Q: The target is a rhodanese domain-containing protein from Methylobacterium gnaphalii, with this sequence: MHNTGLLDPSALSERWLVLDARSAENYRLGHWPRAIRVPVTDWETMAKQTNTDLAQDRHWRGSIGALGIDGRRPVAVYDDGRMTEAARVWFILQHFEWLPPSSMAAGPF

The starting antibody Fv, numbered sequentially along each chain, is: VH: EVQLVQSGAEVKKPGDSLKISCKGSGYNITDYFMGWVRQKPGKGLEWMGIILPADSLTRYSPSSLGQVSISVDKSISTAYLQWSSLKASDTAMYYCARYSLQFTEKGYSLFIDYWGQGTLVTVSS VL: QSVLTQPPSVSAAPGQKVTISCSGSNSNIGNYYVSWYQQLPETAPKLLIYENNKRPSGIPDRFSGSKSGTSATLGITGLQTGDEADYYCGTLEYRGPTWVFGTGTKVTVL

The predicted pose of the binder on its target:
């Protein structure tokens, strides 16, 4: 996959939510200012379990909302550059209709 | 070279089970979504569903939900479309499709960049 | 269930221009990028246009795309007999990740 949609972090206004889709260890070692870590590995595990699969609307809206994602603010996501974790975030947010059109950007750390 | 190679044509009877396959090569299957598209004889393209192979997250069209199962085996780069009980109305050409998700300066774009050759499924009594 | 509406057929003489419309709504074309697919007789579809107006490598510039409001348009100039095919638009649908195709347009070269 070729990704040419890299955003300049210095150009993001404060209304953007900034999400780090990398590991907890990489987040602790350094992350963008204001970045909130998304636990994508936990999301993958929950999506595979019957009691927390994607049919469990209240559970997922609670988990997503706890990150400060409110369906109104645009979202910038960065990962390790493969864009796999960013695509997972995109899929889940699209599934629950928490991405208004044109309200997500993604790129490598 | 990216290729999507599908399993061969099938002739079945109503009530039969069936699992058809789509093997991706020339790329890492976990880097793209995979979808299935149906085309009934003389009709247009109909989207059936999409899967993210990295963690098997799936989404189905309303007409496909509860009627088919989409799955992936990452270890052999292969996606599947599976019926537990075929109907005569399932007679169609079935295409696998590789979806590219691209993040742009204006948001995001999803489109199909590669197609399999198709698997003809004929269901008749 | 949303559907993207296309004319069933268009035709023109060799060398002329045809346009193919794709009509949708704000739940799809109005807010999302459009792609176009060509299906030659007895073959699988292939990508023709992506991101409204971009051509992948190998697609000649006589194929063009545009979007305005909730409609998208595919243009074919310098029409050739090899362009006889079915053409489909496609895009995301709001309750995603959900996809939708147009009804398809048969191009006939007179």
């Amino acid at each position: 996959m070729h990704n040419t949609g890299l955003l300049d972090p210095s150009a993001l206004s404060e209304r953007w939510l900034v999400l780090d889709a990398r590991s907890a260890e990489n987040y602790r070692l350094g992350h963008w200012p204001r970045a909130i870590r998304v636990p994508v590995t936990d999301w993958e595990t929950m999506a595979k379990q019957t009691n927390t699969d994607l049919a469990q609307d209240r559970h997922w809206r609670g988990s997503i909302g706890a990150l400060g994602i409110d369906g109104r603010r645009p979202v910038a996501v960065y990962d390790d550059g493969r864009m796999t974790e960013a695509a997972r975030v995109w899929f889940i947010l699209q599934h629950f209709e928490w991405l208004p059109p044109s309200s997500m950007a993604a790129g490598p750390f | 070279e990216v290729q999507l190679v599908q399993s061969g044509a099938e002739v079945k009877k109503p009530g039969d089970s069936l699992k058809i396959s789509c093997k991706g090569s020339g790329y890492n299957i976990t880097d793209y979504f995979m979808g299935w598209v149906r085309q009934k004889p003389g009709k247009g393209l109909e989207w059936m569903g999409i899967i993210l192979p990295a963690d098997s997250l799936t989404r189905y069209s309303p007409s496909s939900l509860g009627q088919v199962s989409i799955s992936v085996d990452k270890s052999i780069s292969t996606a599947y479309l599976q019926w537990s009980s075929l109907k005569a109305s399932d007679t169609a050409m079935y295409y696998c499709a590789r979806y590219s998700l691209q993040f742009t300066e204006k948001g995001y774009s999803l489109f199909i960049d590669y197609w399999g050759q198709g698997t003809l499924v004929t269901v008749s009594s | 269930q949303s559907v993207l509406t296309q004319p069933p057929s268009v035709s023109a003489a060799p060398g002329q221009k045809v346009t193919i419309s794709c009509s949708g709504s704000n739940s799809n074309i109005g807010n999302y990028y459009v792609s176009w697919y060509q299906q030659l007789p007895e073959t699988a579809p292939k990508l023709l246009i992506y991101e409204n107006n971009k051509r992948p490598s190998g697609i000649p510039d006589r194929f063009s795309g545009s979007k305005s409001g909730t409609s998208a348009t595919l243009g074919i100039t310098g029409l050739q007999t090899g362009d006889e095919a079915d053409y489909y638009c496609g895009t995301l649908e709001y309750r995603g990740p959900t996809w939708v195709f147009g009804t398809g347009t048969k191009v006939t070269v007179l």

A: However plausible they look, all the structures and binding effects here are computed, not measured.

Q: What does VH A54->I, in CDR-H2, do to the predicted strength of the complex?

A: It strengthens it, and this design becomes the current lead. Alanine only grazes the target's E44, T84 and R88, whereas isoleucine packs against T84 and R88. The larger hydrophobic side chain probably fills spare room beside this helix. VH F103 also gains contact with the target's N3.

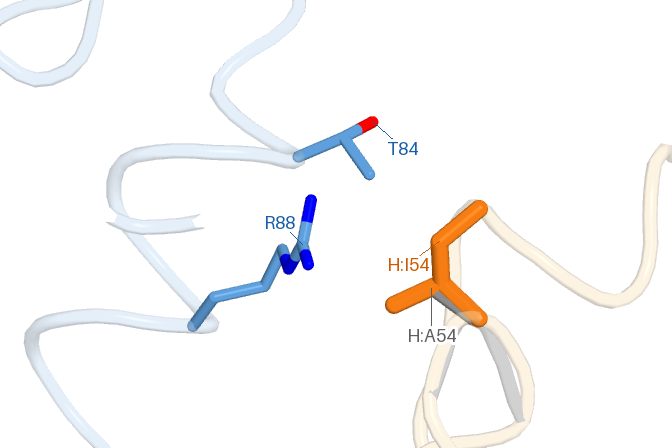
VH A54->I beside the target's T84 and R88, with the old side chain gray, the new one orange and target residues blue. The close-ups each come from a single predicted structure, whose polar contacts are dashed; the text goes by what most predictions agree on, which may be fewer bonds.

Q: Is the design with VH D55->L, L101->I and F103->H plus VL G96->Q predicted to be better, worse or tied?

A: Far worse, with no reliable binding pose. In the current lead, VH D55 forms a salt bridge with the target's R88, while VH L101 and F103 in CDR-H3 pack around its W90. Leucine cannot keep the salt bridge, and histidine is more polar than phenylalanine, but no single substitution can be blamed.

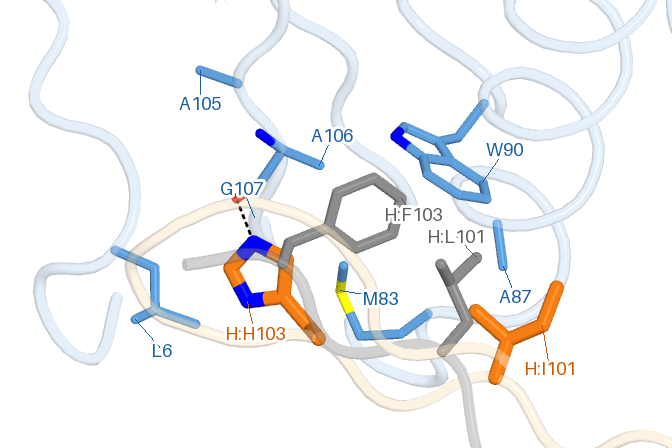
VH F103->H and L101->I near the target's M83, A87 and W90.

Q: Choose a label for the predicted effect of VH L57->R, F103->L and Y108->F with VL L92->V: beneficial, detrimental or neutral.

A: Strongly detrimental, and the complex cannot be modelled with confidence. Arginine brings charge to where VH L57 meets the target's hydrophobic L54, F91 and I92. VH Y108 loses the hydroxyl available for hydrogen bonding near the target's Q94, and the other two substitutions shrink side chains touching its W90. Any of these could contribute.

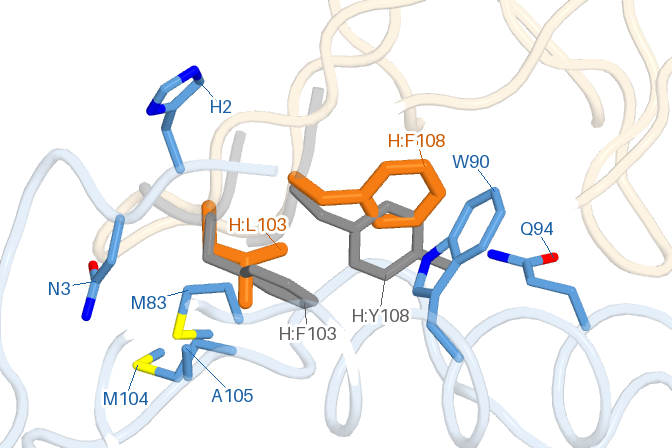
VH F103->L and Y108->F, laid onto the earlier pose near the target's M83, W90, Q94 and M104.

Q: What is VH Y32->R, in CDR-H1, expected to do to binding?

A: It weakens predicted binding. Tyrosine packs against the target's H2 and hydrogen-bonds to it, and arginine does both too. VH F103 loses its contact with the target's N3, but the contacts offer no clear explanation.

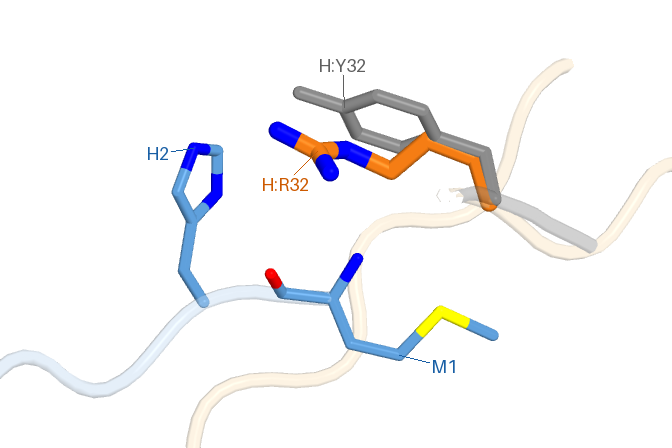
VH Y32->R beside the target's M1 and H2.

Q: True or false: relative to the current lead, VH L101->T would favor binding in the model.

A: False; it would strongly disfavor it, leaving no dependable pose. Leucine lies against the target's M1, A87 and W90, and its backbone hydrogen-bonds to that of H2. Threonine is shorter, polar and branched near the backbone, so it probably covers this hydrophobic surface poorly.

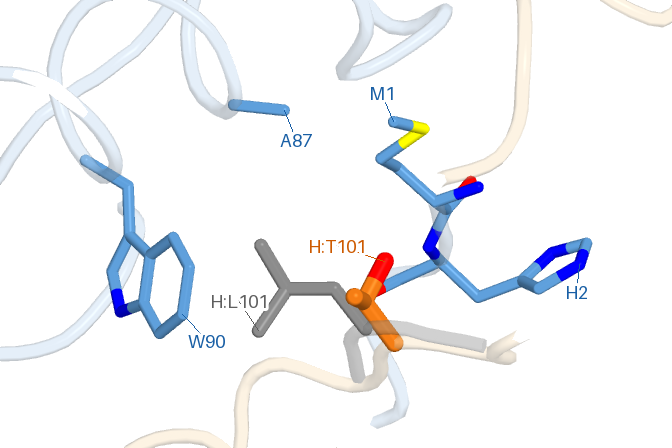
VH L101->T, laid onto the earlier pose near the target's M1, H2, A87 and W90.

Q: Could VH L57->G, in CDR-H2, give the binder a tighter predicted hold?

A: No, a much looser one. Leucine packs against the target's L54, F91 and I92, while glycine hardly reaches L54 and F91, which likely leaves the patch uncovered. VH D31 and Y32 also lose bonds to the target's N-terminus, and VH K74 comes near the like-charged target residue K48.

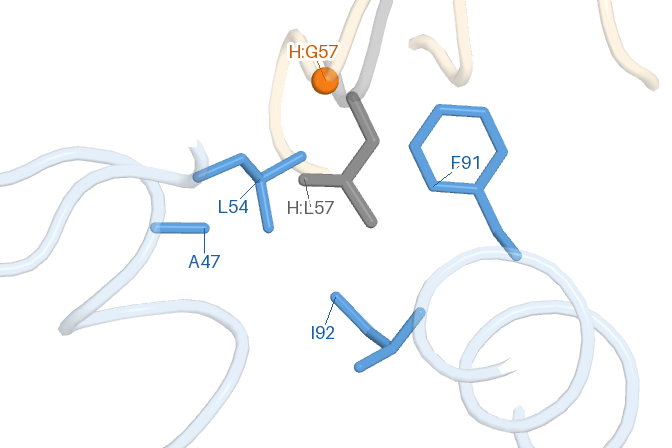
VH L57->G facing the target's A47, L54, F91 and I92.

Q: What does VH L57->M do to the computed strength of the complex?

A: Nothing notable, so the current lead keeps leucine. Methionine retains the target's F91 and I92 and trades L54 for A47. Elsewhere, hydrogen bonds to the target's H95 disappear and one to E97 appears. Taken with glycine, this suggests the position needs hydrophobic bulk but accepts more than one shape.

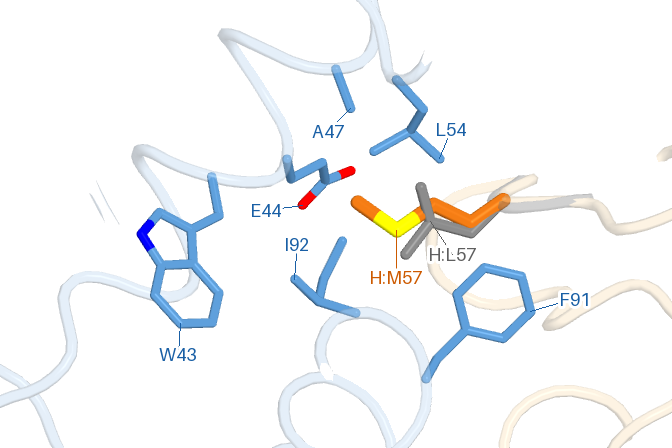
VH L57->M among the target's A47, L54, F91 and I92.

Q: Tag the prediction for VH Y32->R, L52->F and Y108->D with VL G96->S: better, worse or tie.

A: Worse by a wide margin, with no trustworthy pose. VH Y108 normally packs against the target's W90, L99 and P101, and aspartate replaces that ring with a short, charged group. Phenylalanine at VH 52 may also crowd the target's R88. The individual effects cannot be separated.

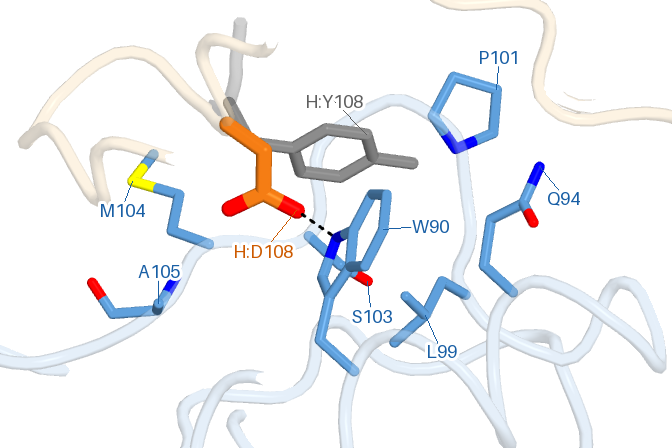
VH Y108->D near the target's W90, Q94, L99 and P101.

Q: Are VH Y32->L, L57->H, L101->V and Y108->M together predicted to be beneficial, detrimental or neutral?

A: Highly detrimental, and the binder's placement becomes uncertain. Leucine and methionine cannot make the tyrosines' side-chain hydrogen bonds to the target's H2 and Q94. Histidine adds polarity where the current lead meets the target's F91, and valine has less reach toward W90. The loss may be cumulative.

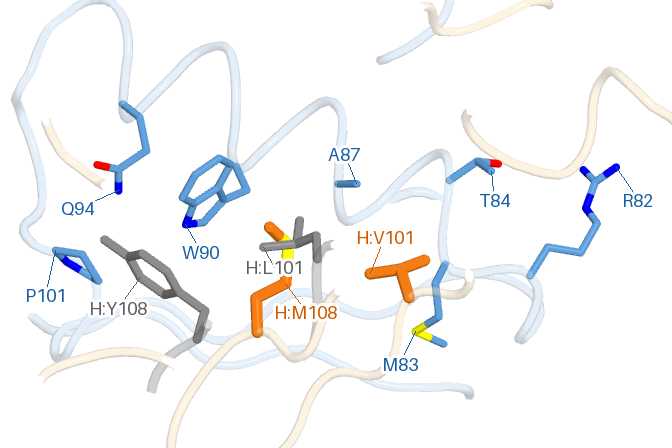
VH Y108->M and L101->V near the target's A87, W90, Q94 and P101.

Q: What do VH D31->S, S100->W and L101->F with VL L92->V do to predicted binding?

A: They weaken it greatly, and no convincing pose emerges. Serine gives up the charge behind VH D31's salt bridge to the target's R82. VH S100 only brushes the target's H2 and VH L101 already contacts A87 and W90, so adjacent aromatics may overfill the space, though that is unproven.

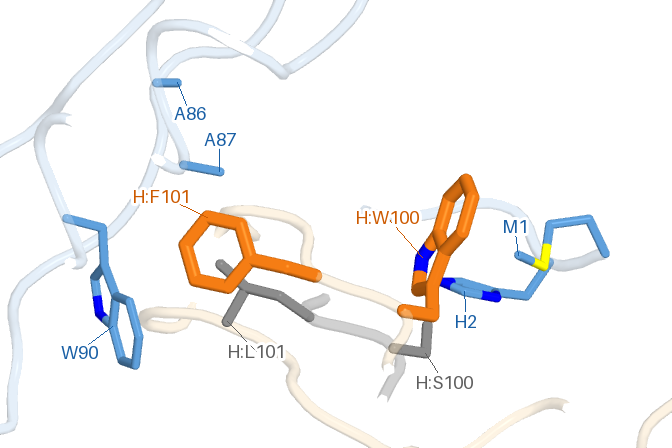
VH L101->F and S100->W near the target's H2, A87 and W90.

Q: True or false: VH F103->V, T104->L and Y108->H with VL G96->N would improve predicted binding over the current lead.

A: False; binding is expected to be much weaker, with no well-defined pose. VH F103 spans the target's M83, A86, W90 and M104, a surface valine probably cannot cover. Histidine also shortens VH 108, and VL 96 loses glycine's flexibility beside the target's H95. Which matters most is unresolved.

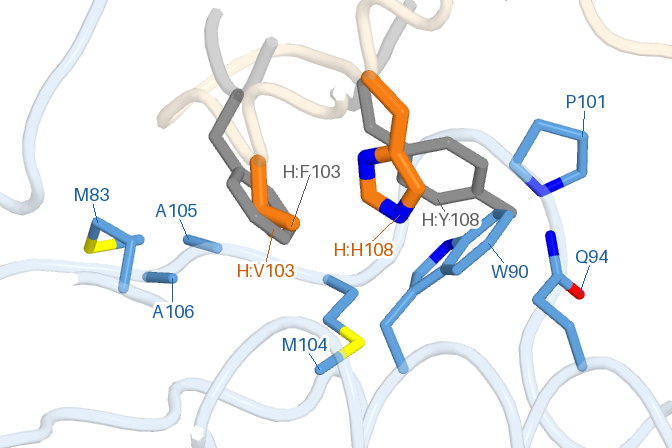
VH F103->V and Y108->H near the target's M83, W90, Q94 and M104.

Q: Could VH T30->L, D31->M, F103->S and G107->A tighten the modelled hold?

A: No, it is far looser, and the model settles on no firm pose. VH T30 and G107 only skim the target. The likelier costs are losing VH D31's salt bridge to the target's R82 and putting a small polar serine in place of the VH F103 ring, but neither is isolated.

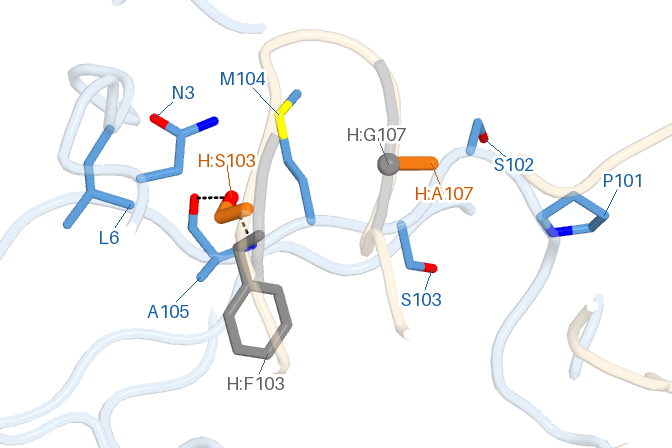
VH F103->S and G107->A near the target's N3, P101, M104 and A105.

Q: What do VH I54->V, L57->G, L101->I and Y108->S do to the predicted strength of the complex?

A: They weaken it sharply, and the pose is unreliable. Side chains shrink or change shape against the target's R88, F91 and W90, all on one helix. VH L57->G is already very costly alone, so this says little about the other three.

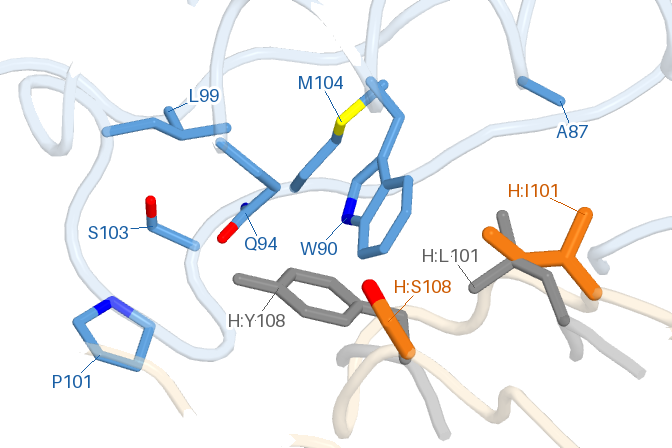
VH Y108->S and L101->I near the target's A87, W90, Q94 and P101.

Q: Does VL Y94->N, in CDR-L3, come out better, worse or tied in the predictions?

A: Better, and it joins VH A54->I in the current lead. Tyrosine packs against the target's E97 and hydrogen-bonds to its backbone, while asparagine makes only glancing contact. VH L57 also loses touch with the target's L54. These losses do not explain the gain; perhaps the smaller residue lets the loop sit more comfortably.

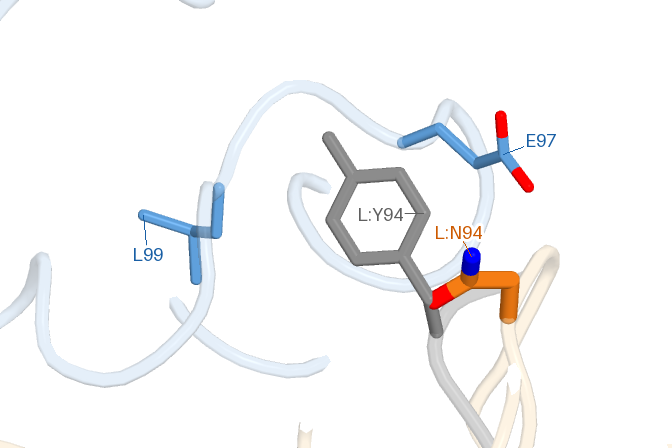
VL Y94->N beside the target's E97 and L99.

Q: Label the predicted effect of VH Y32->R, F33->L, L57->M and K106->V: beneficial, detrimental or neutral.

A: Beneficial, and all four carry forward into the current lead. VH M57 packs against the target's A47 and L54 as well as F91 and I92. VH L33 keeps F91 but gives up A87 and W90, while VH L52 gains A87 and F91, suggesting a repacking along the helix. VH R32 hydrogen-bonds to the backbone of the target's M1 instead of to H2, and VH V106, like the lysine before it, stays peripheral.

In an earlier background, VH Y32->R alone is worse and L57->M alone is neutral, so the credit belongs to the combination.

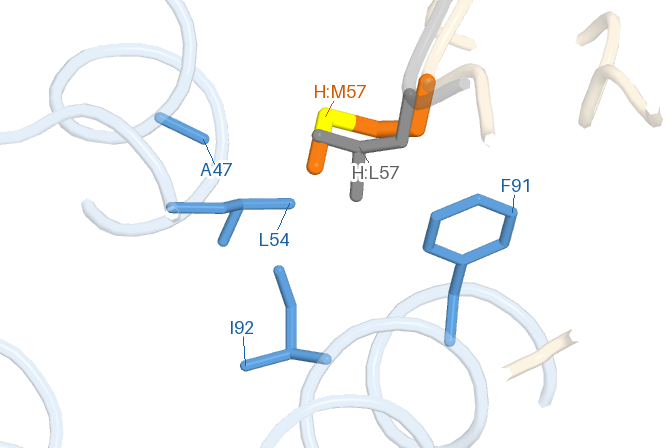
VH L57->M against the target's A47, L54, F91 and I92.

Q: What does VL G96->A, in CDR-L3, do to computed binding?

A: It weakens it greatly, so glycine stays. Glycine's backbone hydrogen-bonds to the backbones of the target's Q94 and H95, and alanine loses those bonds. VH Y108 and VL Y33 also lose contacts with the target's P101. The loop probably needs glycine's small size or backbone freedom here, consistent with the poor designs containing glutamine, serine or asparagine at this position.

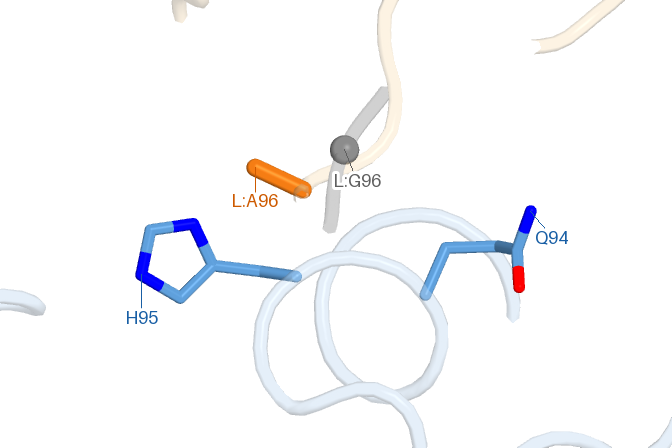
VL G96->A beside the target's Q94 and H95.

Q: Which design is best overall?

A: The one combining VH Y32->R, F33->L, A54->I, L57->M and K106->V with VL Y94->N. It is predicted to bind far better than the start, with a confidently modelled interface. Its sequence is: VH: EVQLVQSGAEVKKPGDSLKISCKGSGYNITDRLMGWVRQKPGKGLEWMGIILPIDSMTRYSPSSLGQVSISVDKSISTAYLQWSSLKASDTAMYYCARYSLQFTEVGYSLFIDYWGQGTLVTVSS VL: QSVLTQPPSVSAAPGQKVTISCSGSNSNIGNYYVSWYQQLPETAPKLLIYENNKRPSGIPDRFSGSKSGTSATLGITGLQTGDEADYYCGTLENRGPTWVFGTGTKVTVL

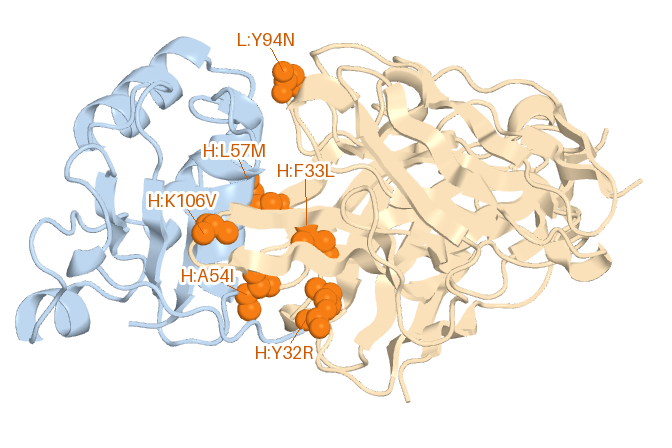
The final complex, with the target pale blue, the binder pale orange and side chains that differ from the start as orange spheres.

Q: What does this target want from a binder?

A: The predictions favor hydrophobic coverage of the target helix bearing A87, R88, W90, F91 and I92. Single substitutions support isoleucine over alanine at VH 54, leucine or methionine at VH 57, and leucine over threonine at VH 101. They also favor glycine at VL 96 for backbone bonding to the target's Q94 and H95, and asparagine over tyrosine at VL 94.

The aromatics VH F103 and Y108 pack against the target's W90 and M104, and VH D55 pairs with its R88. All three look worth keeping, although they are only ever changed alongside other residues.

The predictions argue against stripping the side chain from VH 57, putting a small polar residue at VH 101, adding even a methyl group at VL 96, or replacing several central contact residues at once.